The starting design is an 82-residue minibinder that sets three strands, a loop and its second helix against an ArsR/SmtB family transcription factor from Actinomycetes.

Starting design: SDLELLSAKFKLLDPDGNPDEDGEDKAIVMTFRDKDGNLKYADYYLFPKGPDEEYIKDMSDEDKAFFREAMAAFDAKIDALD

Target: MDADPAVPDRRPATVAEARALAHPVRLRILRLLGETDLTNRELADVLGRDPATVLHHLRQLVAAGFVEPLDVRRGRRNARERPYRSTGRSWWLSAPEEETPAGPLSEGQRGATAALAALRDELDDAGGDAVVGMARFVLHLSPTDLARLDAELLEVLDRWQLGDAERRDQPAYGGFVLLHELRPGVGPGSPAPD

Modelled complex:
């Protein structure tokens, strides 16, 4: 039970929440809606997708609680449209607890695969000079040290997230962090095959 | 589902729900074929009403059942394609 509203509780995603987030189009929608409220058609235009496809994904995100429809805004244009807003829920979720596998991939692998696909599309849209920094590395860590590294990365991101609402007049930058195992026996110290 | 989605297209509609290039109502117009081969139609308005429980709450039980079946067929088809 939370006793201090200044310390947000991160909880495991449910299977339904994880499935809703495990699609590249839905991840892209959430980032776009994190920046501003958008309608189905505005999202479709930005994503280069058919409005019916975007409708489907919005319905999935609304049902899972990641997006909320807003009241209609009426302008001089001949367009009465319902904008959508991100609820911000996905920031405070951690990996789902393993339950029954639904297929050949775990829920974590499904989520990671979707995030990589979304990132590729976002970089393609951003253009050739979009990358501002990148780190690619291998570390050898005990399980305890791996858990500590993971927690430290989240702490850094959470610190920068605090106060982000007061910085919305600044340019937006997307990021992605994925820690993963490497195949055993592949690396600089591996013996040469005969 | 017994409904097969044949098309789902963005359209402008007039106040009576008919396609009209000068219409003010934005919708996804869906065409289905039922198990008997008959065409069935559903419109998902992008304004002012969504497909949520508030949107359909005043529909007859028969219309609610059809709407839910139609949206399930729509969602399943798009999931398979996308």
């Amino acid at each position: 039970m939370d006793a201090d509203p200044a310390v947000p509780d991160r909880r495991p995603a449910t299977v339904a929440e994880a499935r809703a987030l495990a699609h590249p189009v839905r991840l892209r929608i959430l980032r776009l809606l994190g920046e501003t409220d958008l309608t189905n058609r505005e999202l479709a235009d930005v994503l280069g997708r058919d409005p019916a496809t975007v409708l489907h994904h919005l319905r999935q995100l609304v049902a899972a609680g990641f997006v909320e429809p807003l009241d209609v805004r009426r302008g001089r244009r001949n367009a009465r449209e319902r904008p959508y807003r991100s609820t911000g829920r996905s920031w405070w979720l951690s990996a789902p607890e393993e339950e029954t596998p639904a297929g050949p991939l775990s829920e974590g692998q499904r989520g990671a695969t979707a995030a990589l696909a979304a990132l590729r599309d976002e970089l393609d849209d951003a253009g050739g000079d979009a990358v501002v920094g990148m780190a690619r590395f291998v570390l050898h860590l005990s399980p305890t040290d791996l858990a500590r590294l993971d927690a430290e990365l989240l702490e850094v991101l959470d610190r920068w997230q605090l106060g982000d609402a007061e910085r919305r007049d600044q340019p937006a930058y997307g990021g992605f962090v994925l820690l993963h195992e490497l195949r055993p026996g592949v690396g600089p110290g591996s013996p040469a095959p005969d | 589902s017994d409904l097969e989605l044949l098309s789902a297209k963005f359209k402008l509609l007039d106040p009576d729900g008919n396609p009209d290039e000068d219409g003010e109502d934005k919708a996804i117009v869906m065409t289905f074929r039922d198990k008997d081969g008959n065409l069935k139609y559903a419109d998902y308005y992008l304004f002012p009403k969504g497909p949520d429980e508030e949107y359909i709450k005043d529909m007859s039980d028969e219309d609610k059942a059809f709407f839910r079946e139609a949206m399930a067929a729509f969602d399943a088809k798009i999931d398979a394609l996308d």

On the binder's strands, Phe10, Ile28 and Tyr44 cover a nonpolar patch formed by target Pro51, Ala52 and Leu55. The loop after the third strand runs along target Arg80 to Arg82, while the second helix lies over target His56 and Arg59.

All structures and outcomes here are model predictions, and none has been checked by experiment. Each mutant is built on and compared with the incumbent, the best design so far. Residues belong to the binder unless marked as the target's.

## Mutant 1: Asp82Gln

The terminal Asp82 touches target His23, forms a salt bridge with target Arg49 and hydrogen-bonds to target His57. What does a neutral amide do here?

Result: The modelled interaction gets much weaker, and no reliable binding arrangement emerges. Glutamine can hydrogen-bond but cannot form a salt bridge, so the lost charge is the likely cause.

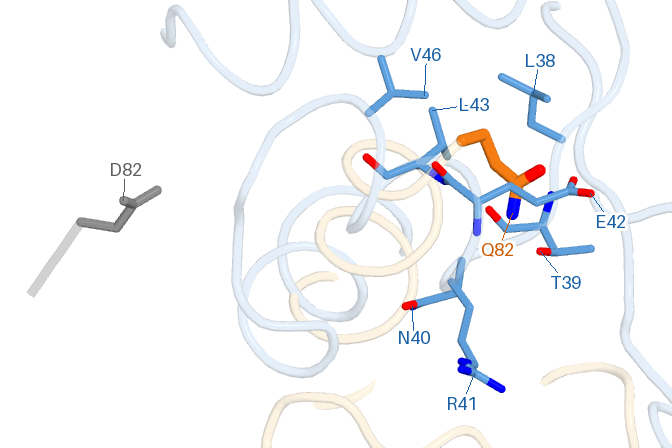
Asp82Gln laid onto the incumbent's pose, with the old side chain gray, the new one orange and target residues, including Asn40, Arg41 and Glu42, blue. These views use one predicted model apiece and draw its polar contacts as dashes; some don't hold up in repeat predictions, and the text doesn't count them.

## Mutant 2: Phe10Ile/Leu46Ser/Pro51Glu

Phe10 rests against target Arg41 and Pro51. Leu46 also meets that arginine and shares a backbone hydrogen bond with target Arg82, while the binder's own Pro51 has no steady partner. How does replacing all three turn out?

Result: Predicted binding is far weaker, and the binder's placement is uncertain. Shrinking two hydrophobic side chains may strip away packing, though no single substitution can be blamed.

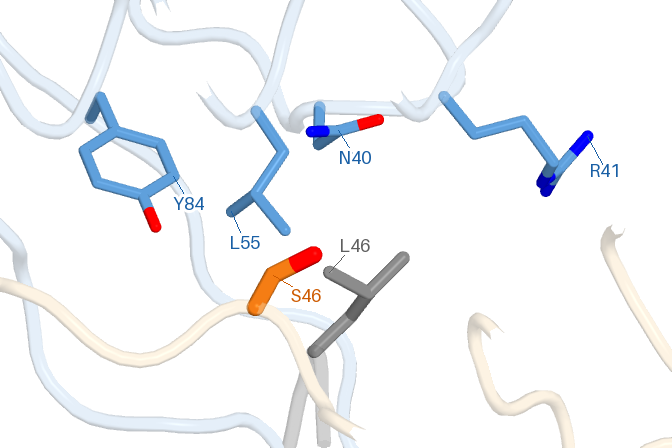
Leu46Ser beside target Asn40, Arg41, Leu55 and Tyr84.

## Mutant 3: Phe47Asp/Pro48Gln/Met71Tyr

Phe47 leans on target Arg80, the Pro48 backbone hydrogen-bonds to target Arg82, and Met71 contacts target Arg59. What follows from changing loop and helix together?

Result: A much weaker modelled interaction follows, with no dependable structure for the complex. A looser loop or a crowded helix contact could be responsible.

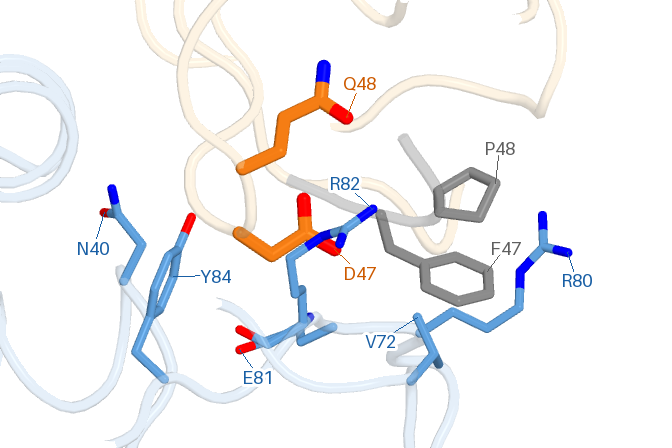
Phe47Asp/Pro48Gln laid onto the incumbent's pose near target Arg80, Glu81 and Arg82.

## Mutant 4: Phe47Ala

What happens when only Phe47 changes, trading the ring that lies against target Arg80 for a methyl group?

Result: The modelled interaction gets much stronger, and this mutant becomes the incumbent. Ala47 touches target Glu81. Some contacts disappear, including the salt bridge from Asp25 to target Arg80, so contacts alone do not explain the gain. Perhaps a small side chain lets the loop settle more comfortably.

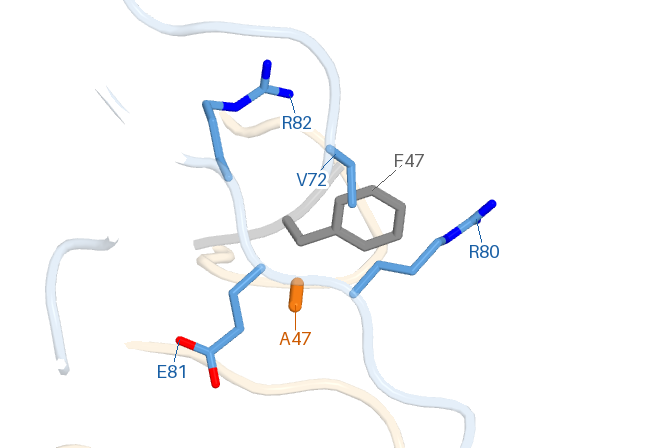
Phe47Ala among target Val72, Arg80, Glu81 and Arg82.

## Mutant 5: Lys26Glu

Lys26, on the second strand, touches target Glu81 and in the starting design also lies near target Arg41. What does reversing its charge do?

Result: It strengthens the modelled interaction, and the substitution is carried forward. Glu26 forms a salt bridge with target Arg41, apparently outweighing the like charge of nearby target Glu81. Glu24 now pairs with target Arg74, and Asp25 again with target Arg80.

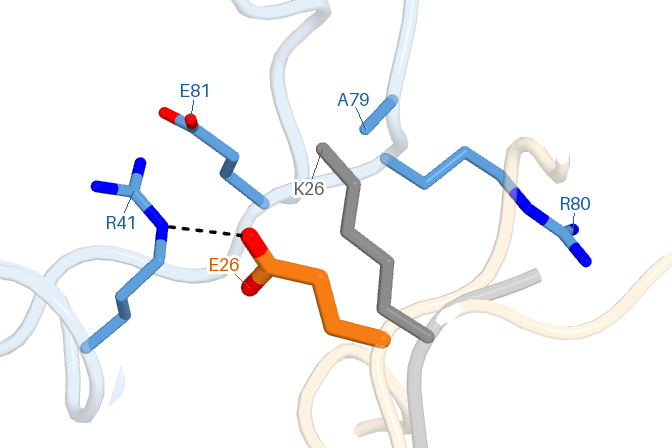
Lys26Glu with target Arg41, Arg80 and Glu81.

## Mutant 6: Lys49Gly/Pro51Ile/Asp79Glu

In the loop, Lys49 grazes target Arg82 and Pro51 has no lasting contact. On the helix, Asp79 hydrogen-bonds to target His56. How does this combination fare?

Result: Predicted binding grows stronger, and all three substitutions join the incumbent. Gly49 has no steady partner, Ile51 meets target Tyr84, and Glu79 keeps the histidine bond while adding a salt bridge to target Arg26. Glutamate's longer reach plausibly helps, but its share is not isolated.

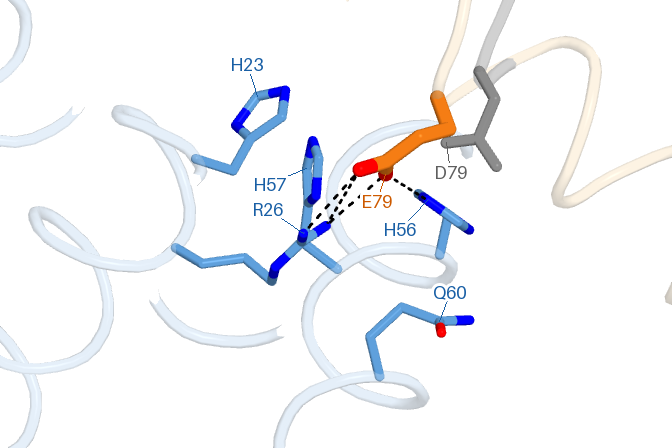
Asp79Glu near target Arg26, His56 and His57.

## Mutant 7: Asp75Thr

Asp75, on the second helix, sits against target His56, hydrogen-bonds to it and forms a salt bridge with target Arg59. How does threonine compare?

Result: The modelled interaction weakens sharply, leaving no trustworthy pose. Threonine's hydroxyl probably cannot replace a carboxylate that serves both partners.

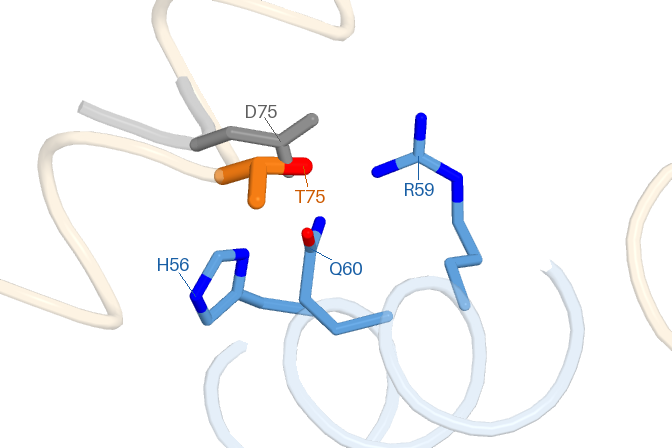
Asp75Thr laid onto the incumbent's pose by target His56, Arg59 and Gln60.

## Mutant 8: Gly50Ala/Phe74Ser/Asp75Ser

Gly50 brushes target Arg82, Phe74 covers target Ala52 and His56, and Asp75 links target His56 and Arg59. What do an alanine and two serines bring?

Result: They bring far weaker predicted binding and an unresolved placement. Losing both a ring and a charge from the helix is a likely reason, although the effects cannot be separated.

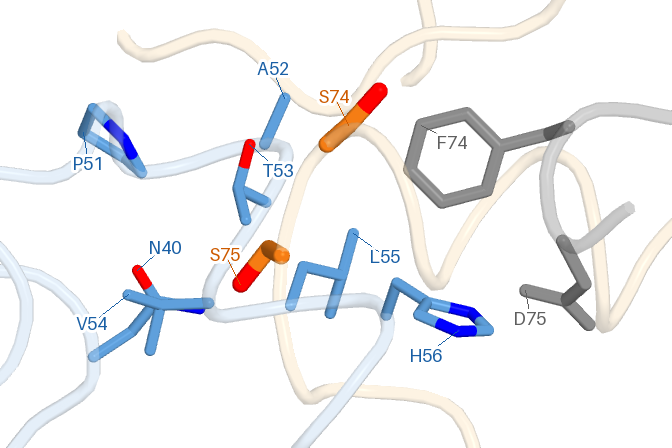
Phe74Ser/Asp75Ser laid onto the incumbent's pose near target Ala52, Leu55 and His56.

## Mutant 9: Ile28Lys

Ile28 extends from the second strand to target Pro51, Ala52 and Leu55. What is the effect of lysine here?

Result: The computed interaction is much weaker, and the model cannot place the binder reliably. Burying a charge against this nonpolar patch is presumably costly.

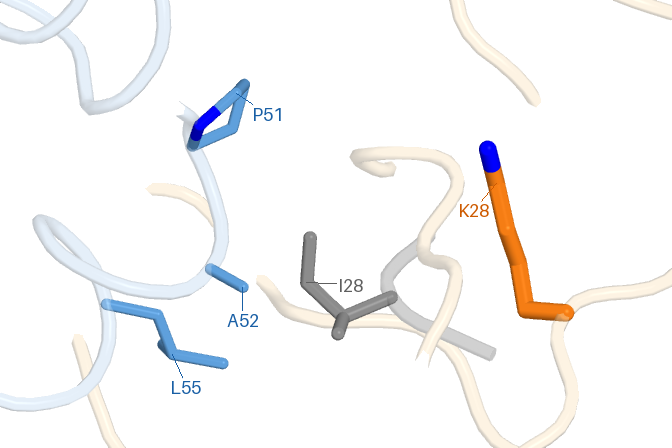
Ile28Lys laid onto the incumbent's pose against target Pro51, Ala52 and Leu55.

## Mutant 10: Ile51Val

Ile51 in the loop touches target Tyr84. What does removing one carbon change?

Result: Predicted strength stays about the same, and the incumbent stands. Val51 contacts target Pro69 instead, and the nearby backbone gains hydrogen bonds to target Arg82. Gains and losses seem to balance.

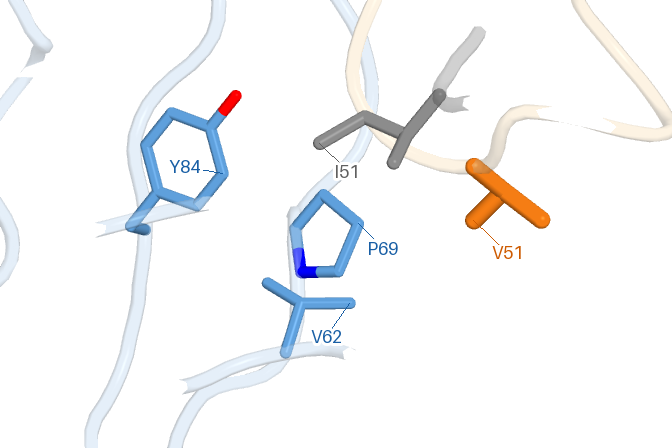
Ile51Val with target Val62, Pro69 and Tyr84.

## Mutant 11: Asp52Glu

Asp52, also in the loop, forms a salt bridge with target Arg59. Does the length of this acid matter?

Result: The modelled interaction is essentially unchanged, so Asp52 remains. Glu52 makes the same bridge, suggesting that the loop accommodates either length.

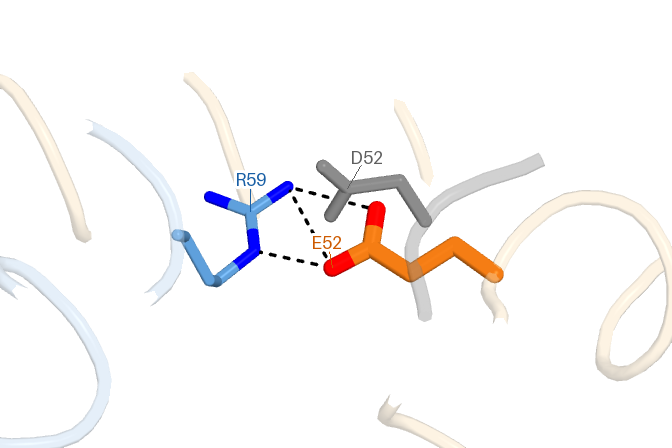
Asp52Glu beside target Arg59.

## Mutant 12: Ile28Phe/Ala47Trp/Glu79Ser

Ile28 occupies the nonpolar patch, Ala47 now nestles against target Val72, Arg80 and Glu81, and Glu79 engages target Arg26 and His56. How do two aromatic residues and a serine perform?

Result: The modelled interaction becomes far weaker, and the binder shifts. Phe28 loses target Leu55, Trp47 lies against target Asp71, Glu81 and Arg82, and Ser79 loses the salt bridge and scarcely reaches target His56. Tyr44 also leaves target Leu55 and Arg59. Extra bulk and lost charge may both contribute.

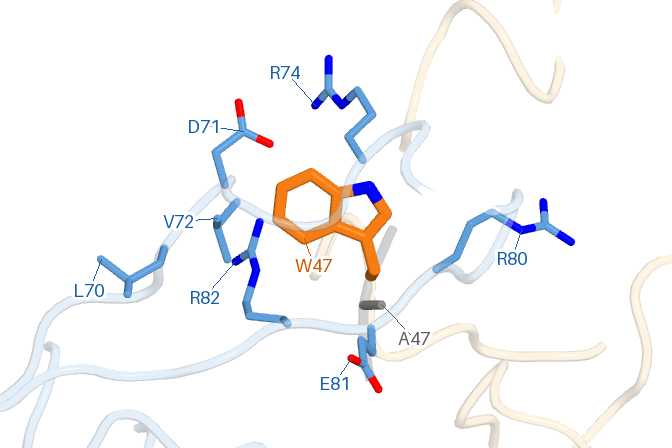
Ala47Trp among target Asp71, Val72, Arg80, Glu81 and Arg82.

## Mutant 13: Glu24Met

Glu24, on the second strand, forms a salt bridge with target Arg74. What if it becomes nonpolar?

Result: Predicted binding holds about level, and Glu24 stays. Met24 lies against target Asn78 and Ala79, with a backbone hydrogen bond to target Arg80. These contacts may offset the missing bridge, or the bridge may be worth little.

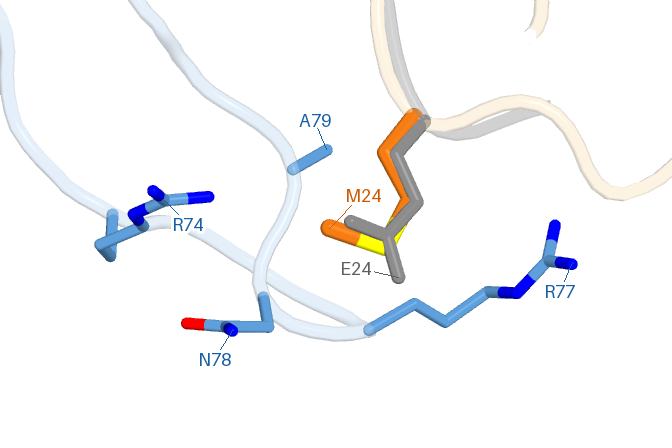
Glu24Met near target Arg74, Asn78 and Ala79.

## Mutant 14: Asp75Ser

Asp75 bonds to target His56 and Arg59. What does serine do here when Gly50 and Phe74 are left in place?

Result: Alone, it makes the modelled interaction much weaker. Ser75 only skims target His56 and Gln60, with neither hydrogen bond nor salt bridge. Together with the threonine mutant, this points to a need for the carboxylate.

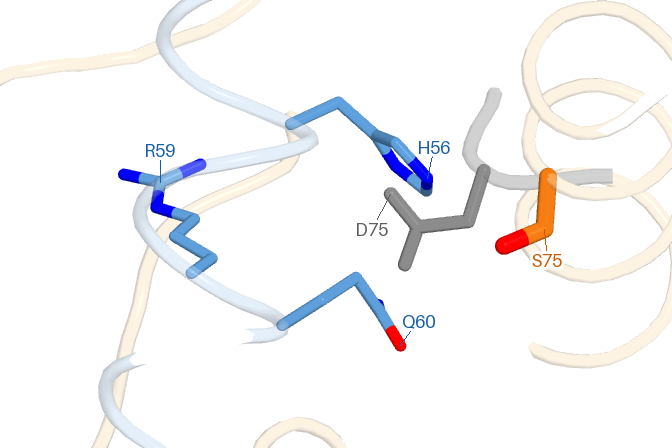
Asp75Ser with target His56, Arg59 and Gln60.

## Mutant 15: Glu24Asp

What if Glu24, the partner of target Arg74, keeps its charge but is shortened?

Result: There is no appreciable change in computed strength, and the incumbent is kept. Asp24 loses the bridge and makes only glancing contact with target Asn78, Ala79 and Arg80. With so little replacing it, that bridge appears dispensable.

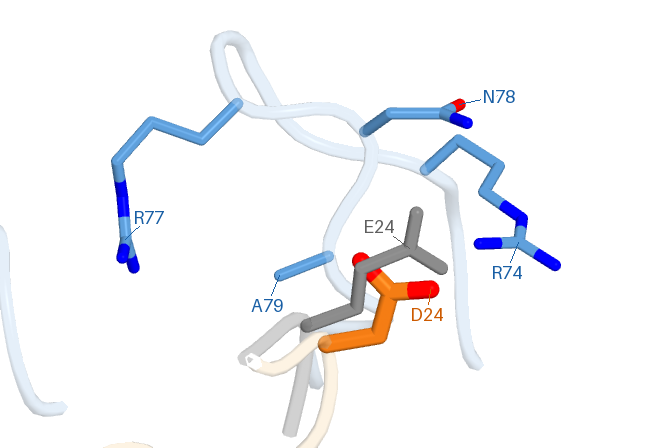
Glu24Asp near target Arg74, Asn78 and Ala79.

## Mutant 16: Asp25Glu

Asp25, on the second strand, pairs with target Arg80. How does a longer acid compare?

Result: The two give a similar modelled interaction, so Asp25 is retained. Glu25 preserves the salt bridge, probably because the flexible arginine can adjust.

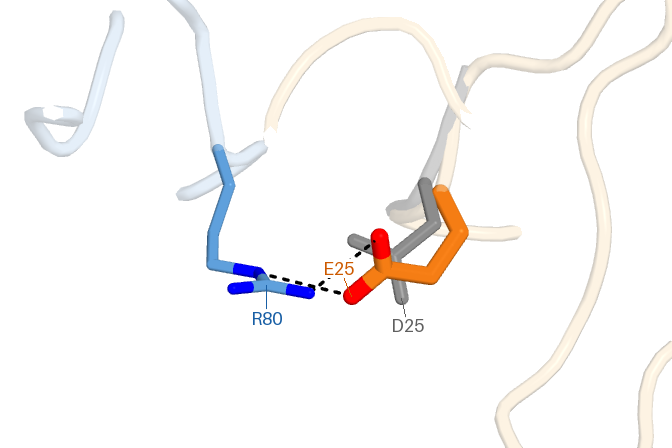
Asp25Glu beside target Arg80.

## Mutant 17: Phe10Tyr/Phe67Tyr/Ile78Met

Phe10 touches target Pro51, Phe67 has no steady target contact, and Ile78 rests on target Thr53 and His56. What do these three substitutions add up to?

Result: Predicted binding weakens greatly. Tyr10 keeps its contact and Tyr67 still has none, but Met78 loses target Thr53, and Ala47 loses its packing. Altered helix shape or added hydroxyls might disturb the fit, but the cause is not isolated.

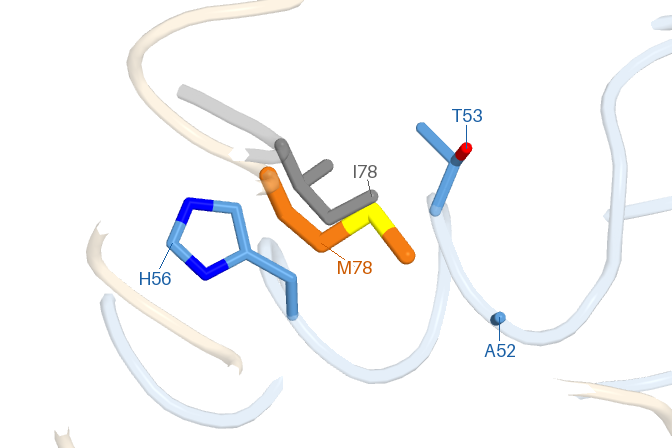
Ile78Met with target Ala52, Thr53 and His56.

## Mutant 18: Leu46His/Ala47Arg/Glu79Gln

Leu46 contacts target Asn40 and Leu55, Ala47 fits against target Val72, Arg80 and Glu81, and Glu79 bonds to target Arg26 and His56. What comes of a more polar loop and a neutral residue 79?

Result: The modelled interaction is far weaker, with no convincing docked arrangement. Arg47 would bring bulk and positive charge near target arginines, and Gln79 cannot keep the salt bridge. Either could matter, as could losing the leucine.

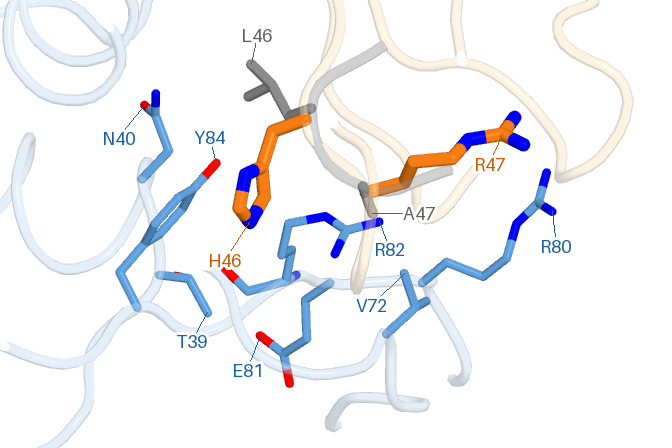
Leu46His/Ala47Arg laid onto the incumbent's pose near target Asn40, Val72, Arg80 and Arg82.

## What the target wants

The best design overall is mutant 6, which carries Lys26Glu/Phe47Ala/Lys49Gly/Pro51Ile/Asp79Glu and has a much stronger modelled interaction than the start.

Final design: SDLELLSAKFKLLDPDGNPDEDGEDEAIVMTFRDKDGNLKYADYYLAPGGIDEEYIKDMSDEDKAFFREAMAAFDAKIEALD

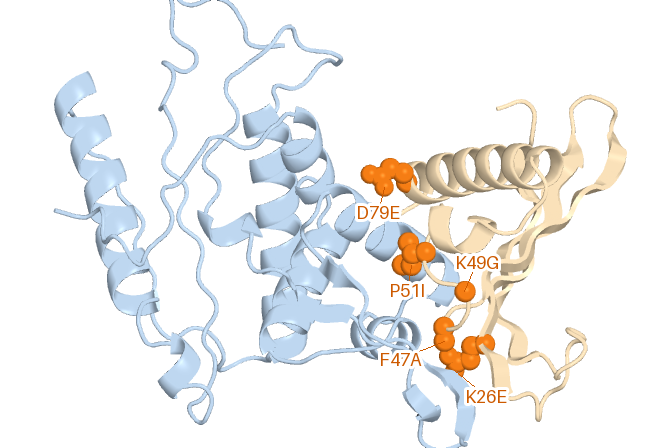
The whole final complex, with the target pale blue, the binder pale orange and side chains that differ from the start as orange spheres.

The predictions favor a hydrophobic centre surrounded by acids that meet the target's arginines. Phe10, Ile28, Tyr44, Leu46, Phe74 and Ile78 cover the target helix from Pro51 to His56. Only position 28 is tested alone among these, and it appears to need a nonpolar side chain.

The clearest charge preferences are for Asp75 at target His56 and Arg59, Asp82 at target Arg49 and His57, and Glu26 at target Arg41. Glu79, Gly49 and Ile51 are supported as a group. Position 47 does best with the small alanine. There is latitude at position 24, while either acid serves at 25 and 52, and valine matches isoleucine at 51.

The predictions argue against neutralizing Asp75 or Asp82, placing lysine at 26 or 28, and crowding position 47 with a large side chain.